The target is the protein component of ribonuclease P.

Target sequence: MIRETRLRRREDFQRVLSAGRSKSDSLLILKTAPGSTESSRIGIVTSKKLGCAVVRNRVRRRLREILRKAEIKNSIDAVFIARSSAASVPFAELEASACNLMKRVGLVSS

Starting binder sequence: QEEFDFEDISYEEMAKLMEKSVEPGMIDVAMDFWALAKEDGDKKAEKKFEKLIKKTAKKYGLEHLLQ

A model of the two together, with the target as the first chain:
């Protein structure tokens, strides 16, 4: 994964969580805020309730793949929060959820 | 300034992180995570977020937001 596409700073993460647009469904919560860099930055939060480390890493990898394929707008900071149900669904279902939320919150064009 | 990797963080670790950077706007976020922990049956995290919410509200005189 490209390093500049990840949200890494505590203050940026907290800013996105506290001040942004939010859309959610049964699998994911997506929060966004205006970014401070030209490249958009995206963080992913996984609960330990999702499963063991292998399961959590799989969910993160799947989300990163979905993001890699998406046409993400510039200069938006975003956080995905995976609900525990995200670990037990097929990739296609996770992809539909993520794409729908990204569209509704304005992270992608259409 | 320290970078922090959020990709593999528990609800309990999230609560600790939020406690360090407590601002009034964080109460709404903490309530969101409290609800998530409750939905997921993570009782330890639920209690940690509840404690964080109460502590933050007392610090800023915002107990009226807890209704």
């Amino acid at each position: 994964m490209i390093r500049e596409t990840r949200l890494r700073r505590r203050e940026d993460f907290q800013r996105v969580l506290s001040a942004g647009r939010s859309k959610s469904d049964s699998l994911l919560i997506l929060k966004t805020a205006p970014g401070s860099t030209e490249s958009s930055r995206i963080g992913i939060v996984t609960s330990k309730k999702l499963g063991c480390a292998v399961v959590r890493n799989r969910v993160r990898r799947r989300l990163r793949e979905i993001l890699r394929k998406a046409e993400i707008k510039n200069s938006i900071d975003a956080v995905f929060i995976a609900r525990s149900s995200a670990a037990s669904v097929p990739f296609a279902e996770l992809e539909a959820s993520a794409c729908n939320l990204m569209k509704r919150v304005g992270l992608v064009s259409s | 300034q320290e970078e922090f990797d959020f990709e593999d963080i528990s609800y309990e670790e999230m609560a600790k992180l939020m406690e360090k950077s407590v601002e009034p706007g964080m109460i709404d976020v903490a309530m969101d995570f409290w609800a998530l922990a409750k939905e997921d049956g993570d009782k330890k995290a639920e209690k940690k977020f509840e404690k964080l919410i109460k502590k933050t509200a007392k610090k800023y005189g915002l107990e009226h937001l807890l209704q």

Nothing here is measured in a lab: the structures are computed, and each outcome comes from a model's assessment of the predicted interface.

## Position 28

What does D to E at position 28, in the binder's second helix, do?

Prediction: The variant is no more likely to bind, by the model. The side chain grows longer and keeps its charge, but neither design can be placed reliably on the target. The starting design remains the parent sequence, against which the next variant is compared.

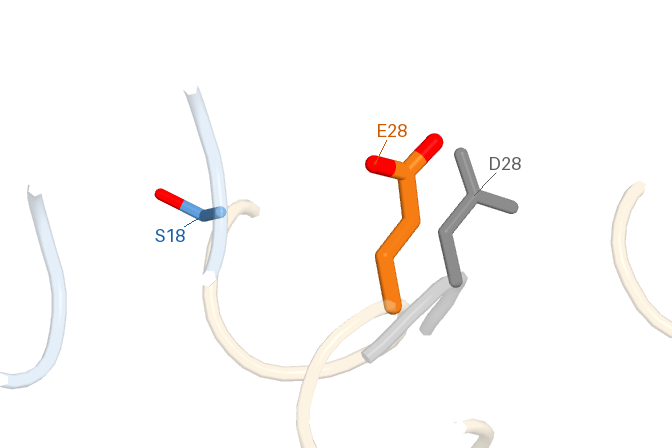
D to E at position 28 near the target's S18, with the old side chain gray, the new one orange and target residues blue. Dashes in these pictures mark polar contacts in a single prediction; the text goes by what most predictions agree on, which may be fewer bonds.

## Position 9

How does the binder respond to I to L at position 9, in its N-terminal loop?

Prediction: Predicted affinity is about the same. Exchanging these similar hydrophobic side chains still yields no trustworthy pose, so the parent sequence stays.

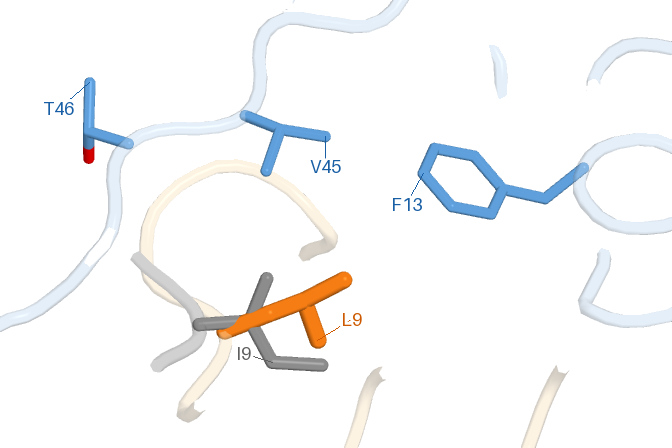
I to L at position 9, with the target's F13, V45 and T46.

## Positions 20, 26 and 29

What happens with K to E at position 20 in the first helix, plus M to L at position 26 and V to S at position 29 in the second?

Prediction: The variant is far more likely to bind, by the model, and becomes the parent sequence. A well-defined pose appears. Binder E20 forms a salt bridge with target R10 and a hydrogen bond to target Q14. Binder S29 rests against target L17 and hydrogen bonds to its backbone and to target K31, while binder L26 only grazes target L17 and S18.

The charge reversal plausibly suits this basic target, and serine offers a hydroxyl that valine lacks, but no single substitution can be credited.

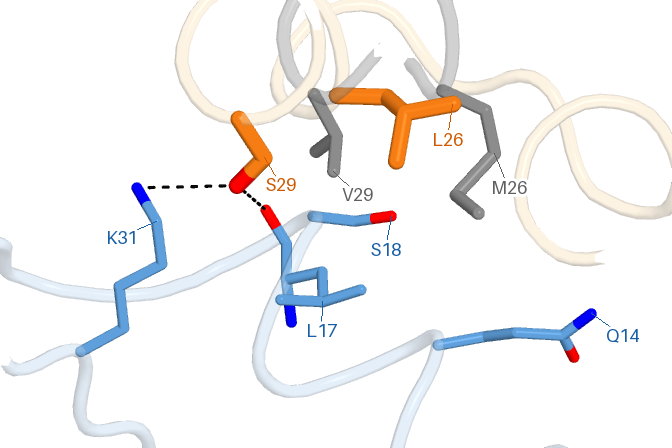
V to S at position 29 and M to L at position 26, with the target's Q14, L17, S18 and K31.

## Positions 3, 6 and 36

What follows from E to I at position 3 and F to L at position 6 in the N-terminal loop, with L to R at position 36 in the second helix?

Prediction: Together they are predicted to be harmless, without a gain, and are not kept. The pose shifts. Binder I3 finds target R64 and L67, and binder L6 keeps the phenylalanine's contact with target F13 while adding G43, I44 and V45. Binder R36 still lies against target I29 and R83, but brings like charges together. Binder E7 and Y11 lose contacts, so gains and losses may cancel.

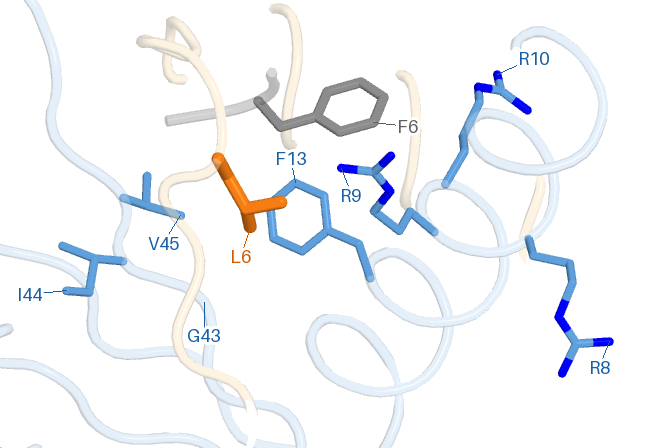
F to L at position 6, with the target's R8, R9, R10, F13, G43, I44 and V45.

## Positions 17 and 40

What is the effect of L to F at position 17 in the first helix and D to N at position 40 in the second?

Prediction: The variant is predicted to bind more tightly, and both substitutions are carried forward. Binder F17 packs against target R10 and Q14 as the leucine did, though a backbone hydrogen bond to Q14 goes. Binder N40 keeps the contacts with target K49 and S84 but loses the one with S47. Elsewhere, binder I9 gains a backbone hydrogen bond with target K48, and binder F33 reaches target V45.

A flat ring may cover the long arginine and glutamine side chains better, although this pair does not isolate that effect.

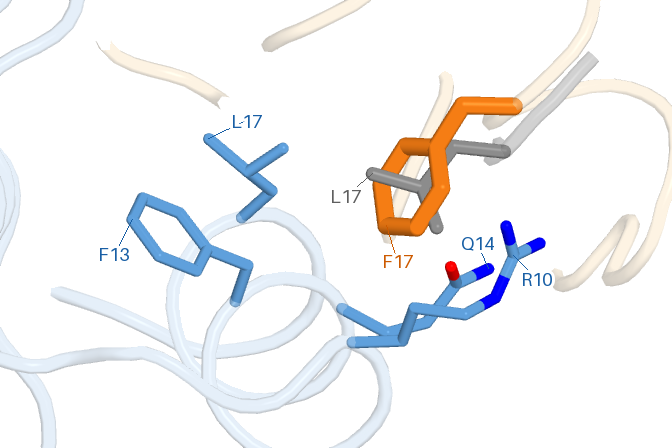
L to F at position 17, with the target's R10, F13, Q14 and L17.

## Positions 17 and 29

How does the binder fare with F to Y at position 17 and S to D at position 29?

Prediction: It is far less likely to bind, by the model, and the variant is dropped. No reliable pose remains. In the parent sequence, F17 covers target R10 and Q14, and S29 hydrogen bonds to target K31 and the backbone of target L17. Aspartate cannot donate a hydrogen bond as serine does, and tyrosine's extra hydroxyl may not fit. Either could be responsible.

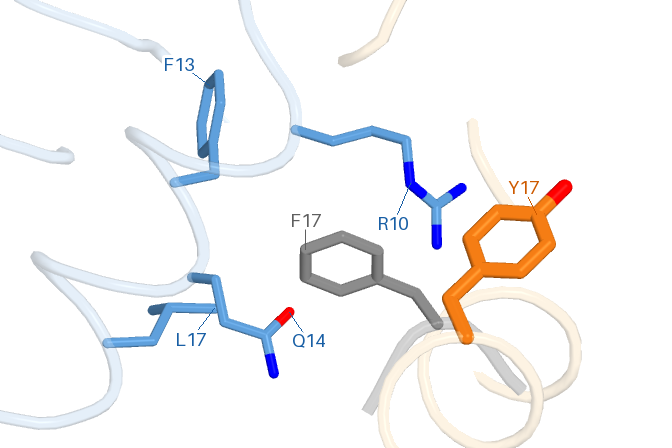
F to Y at position 17, with the variant laid onto the earlier design's pose beside the target's R10, F13, Q14 and L17.

## Position 6

What does F to R at position 6, in the N-terminal loop, do?

Prediction: This substitution is predicted to be very harmful and is not kept. Binder F6 packs against target R10 and F13, whereas the arginine makes no lasting contact, and binder F4 takes over at F13. Since leucine was tolerated here in an earlier combination, the site probably needs a hydrophobic side chain. A positive charge near target R10 may add repulsion.

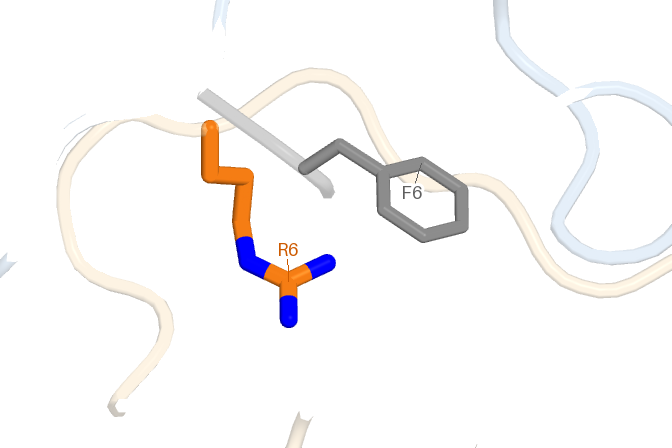
F to R at position 6, with the old binder laid onto the new pose and no target residue close enough to draw.

## Positions 4, 8, 26 and 39

What comes of F to N at position 4 and D to E at position 8 in the loop, with L to F at position 26 and E to D at position 39 in the second helix?

Prediction: Predicted affinity is much lower, so the parent sequence stays. Binder position 4 gives up its packing on target R10 and its backbone hydrogen bond with target R8. The shorter D39 loses the salt bridge to target R83. Binder E8 keeps the salt bridges to target R56 and R60, and F26 adds target Q14 to its contacts. The losses at positions 4 and 39 are plausible causes, but neither is isolated.

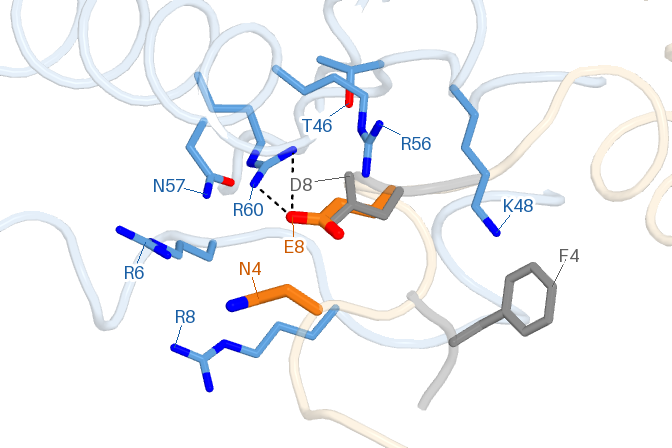
D to E at position 8 and F to N at position 4, with the target's R6, R8, T46, K48, R56, N57 and R60.

## Position 4

What happens with F to I at position 4 alone?

Prediction: The substitution is predicted to be harmless but no help, and is not kept. Binder I4 still packs against target R10, although the backbone hydrogen bond with target R8 disappears. That bond seems dispensable, and a nonpolar side chain appears sufficient without a ring.

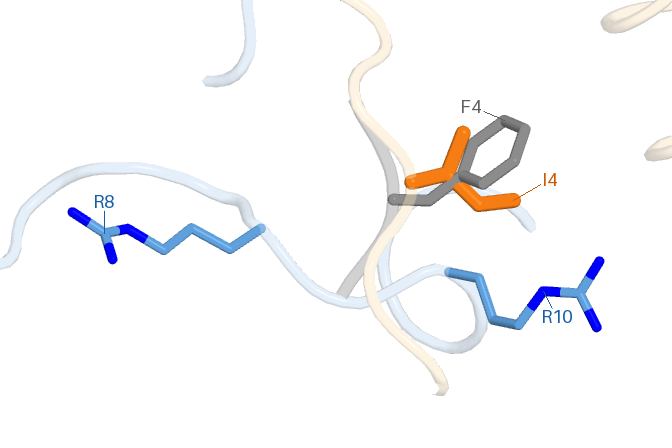
F to I at position 4, with the target's R8 and R10.

## Position 33

What does F to Y at position 33, in the second helix, change?

Prediction: The variant is about level by the score, and the parent sequence stays. Binder F33 touches target V45 and I81, while tyrosine touches only I81. Binder I9 also loses its backbone hydrogen bond with target K48. This hydrophobic patch appears to tolerate a hydroxyl without rewarding it.

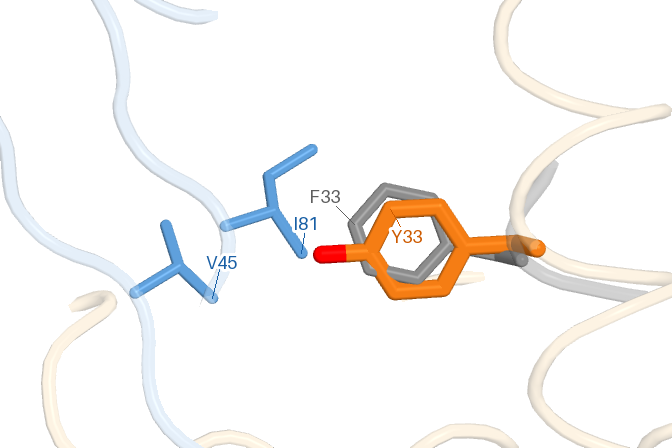
F to Y at position 33, with the target's V45 and I81.

## Position 17

How does F to G at position 17 affect the binder?

Prediction: The variant is predicted to bind much more weakly and is set aside. Glycine makes a backbone hydrogen bond to target Q14 but has no side chain to replace the ring's packing against target R10 and Q14. It may also destabilize the first helix. This single substitution suggests that bulk matters here.

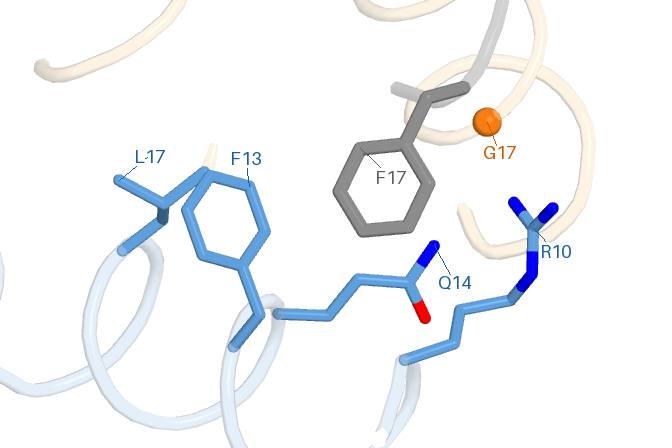
F to G at position 17, with the target's R10, F13, Q14 and L17.

## Position 8

What is the result of D to N at position 8, in the N-terminal loop?

Prediction: Predicted affinity is higher, and N8 joins the parent sequence. The aspartate forms salt bridges with target R56 and R60, whereas the neutral asparagine makes just a hydrogen bond to R56. The contacts do not explain the gain, which cautions against assuming that every arginine wants an acidic partner.

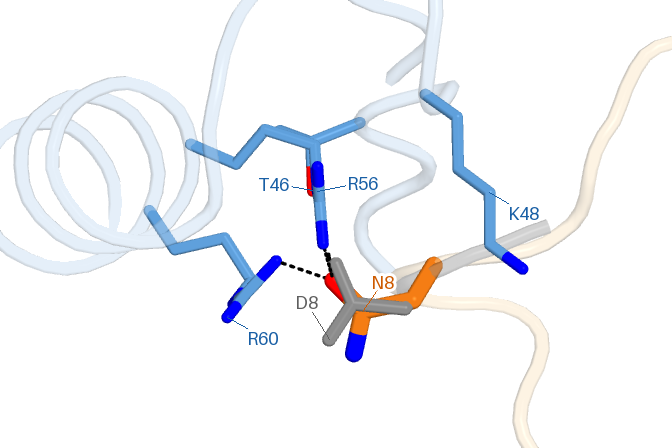
D to N at position 8, with the target's T46, K48, R56 and R60.

## Positions 4 and 40

What happens when F to I at position 4 is paired with N to D at position 40?

Prediction: The variant is predicted to bind about as tightly, and is not kept. Binder I4 again packs against target R10 without the backbone bond to R8. Binder D40, like N40, touches target K49 and hydrogen bonds to target S84. Charge seems to matter little at position 40, which suggests that the earlier gain from positions 17 and 40 came mainly from F17.

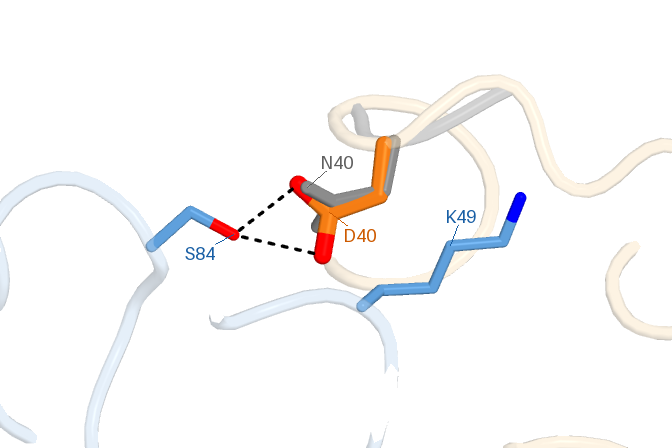
N to D at position 40, with the target's K49 and S84.

## Positions 3 and 36

What do E to T at position 3 and L to P at position 36 do together?

Prediction: The variant is far inferior by the score and is discarded. Binder T3 packs against target R8, which the glutamate only brushed. Binder P36 keeps the leucine's contact with target I29 but loses R83, and binder L26 leaves target L17. Proline lacks the backbone NH that a helix needs, so distortion of the second helix is the likelier cause, though it is not tested alone.

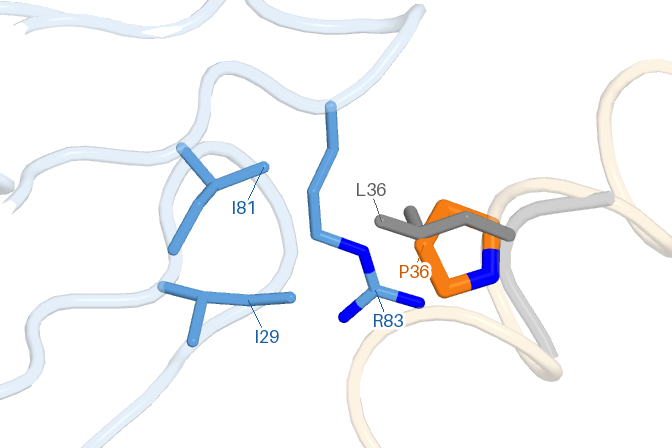
L to P at position 36, with the target's I29, I81 and R83.

## Positions 21, 23, 28 and 56

What follows from S to N at position 21 and E to T at position 23, between the first two helices, with D to E at position 28 and T to I at position 56?

Prediction: The set is predicted to be helpful, and all four substitutions enter the parent sequence. Binder T23 hydrogen bonds to target S18, which the glutamate hardly reached, and binder E7 gains a backbone hydrogen bond to target R56. Binder N21 meets target Q14 just as the serine did. Binder position 28 still only skims target G20 and K31, and position 56, in the third helix, has no consistent contact. Threonine's short reach and hydroxyl may suit S18, but the credit belongs to the group.

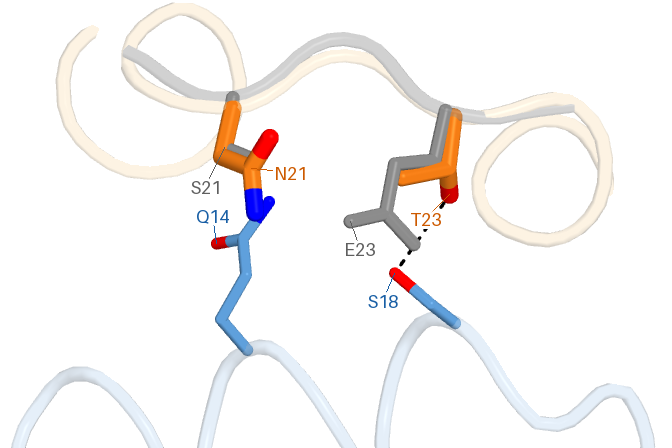
S to N at position 21 and E to T at position 23, with the target's Q14 and S18.

## Positions 3, 26, 29 and 40

How does the binder respond to E to Y at position 3, L to F at position 26, S to T at position 29 and N to D at position 40?

Prediction: Predicted affinity barely moves, and the parent sequence stays. Binder Y3 extends from target R8 to R9, and F26 spreads from target L17 to Q14 and S18. Binder T29 retains a hydroxyl and serine's hydrogen bonds, and D40 matches N40's contacts. Binder E7, N21 and T23 lose hydrogen bonds, perhaps offsetting the added packing.

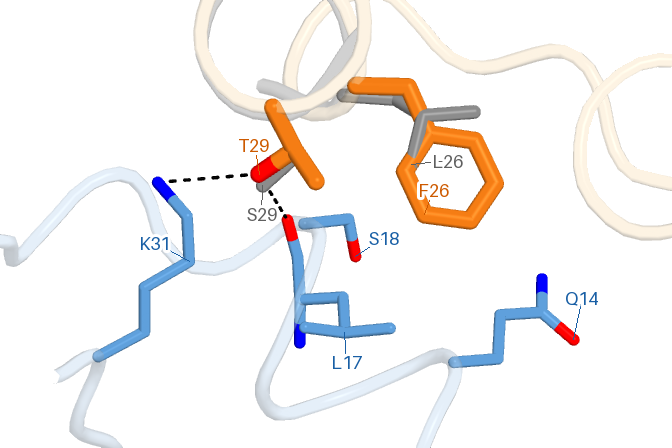
S to T at position 29 and L to F at position 26, with the target's Q14, L17, S18 and K31.

## Position 2

What does E to P at position 2, near the binder's N-terminus, do?

Prediction: It is predicted to be harmless, with no benefit, and is not kept. Binder E2 shares a backbone hydrogen bond with target R10, whereas proline makes only glancing contact. The tip of the chain seems to contribute little.

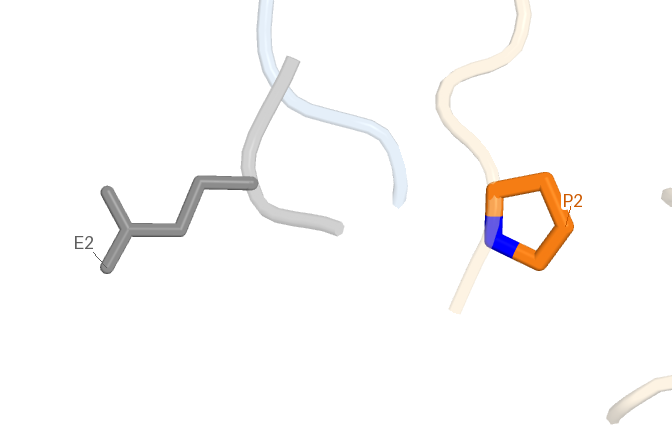
E to P at position 2, with the old binder laid onto the new pose and no target residue close enough to draw.

## What the predictions favor

The best design is the variant that introduced N21, T23, E28 and I56, and it also carries N8, F17, E20, L26, S29 and N40. It has a confident modelled interface and is far more likely to bind than the start, by the model.

Final binder sequence: QEEFDFENISYEEMAKFMEENVTPGLIESAMDFWALAKENGDKKAEKKFEKLIKKIAKKYGLEHLLQ

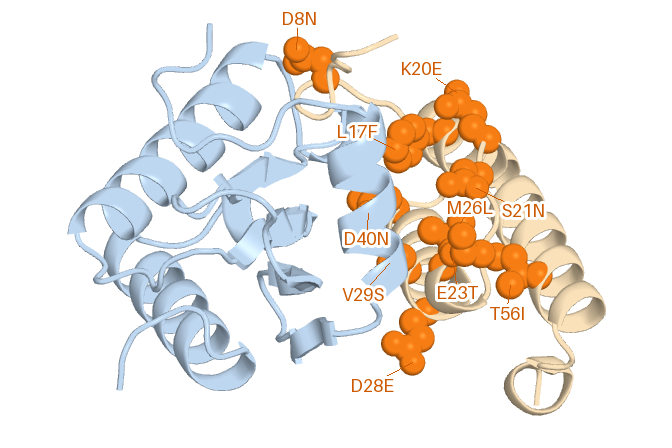
The whole final complex, with the target pale blue, the binder pale orange and side chains that differ from the start as orange spheres.

The predictions most clearly favor a hydrophobic side chain at binder position 6, against target F13, and a bulky one, preferably phenylalanine, at position 17, against target R10, F13 and Q14. Nonpolar residues at binder positions 4 and 36 and an aromatic one at 33 extend the packing to target R10, I29, V45 and I81. Serine or threonine at binder position 29 suits target K31 and the backbone of target L17.

Binder E7, E20, D32 and E39 pair with target R60, R10, K31 and R83 respectively, though none is tested alone. Negative charge is not favored everywhere: binder position 8 prefers asparagine to aspartate, and position 40 accepts either.

The predictions argue against arginine at binder position 6 and glycine at 17. Proline at 36, tyrosine at 17, aspartate at 29 or 39, and asparagine at 4 also call for caution, although each appears only in a combination predicted to be harmful.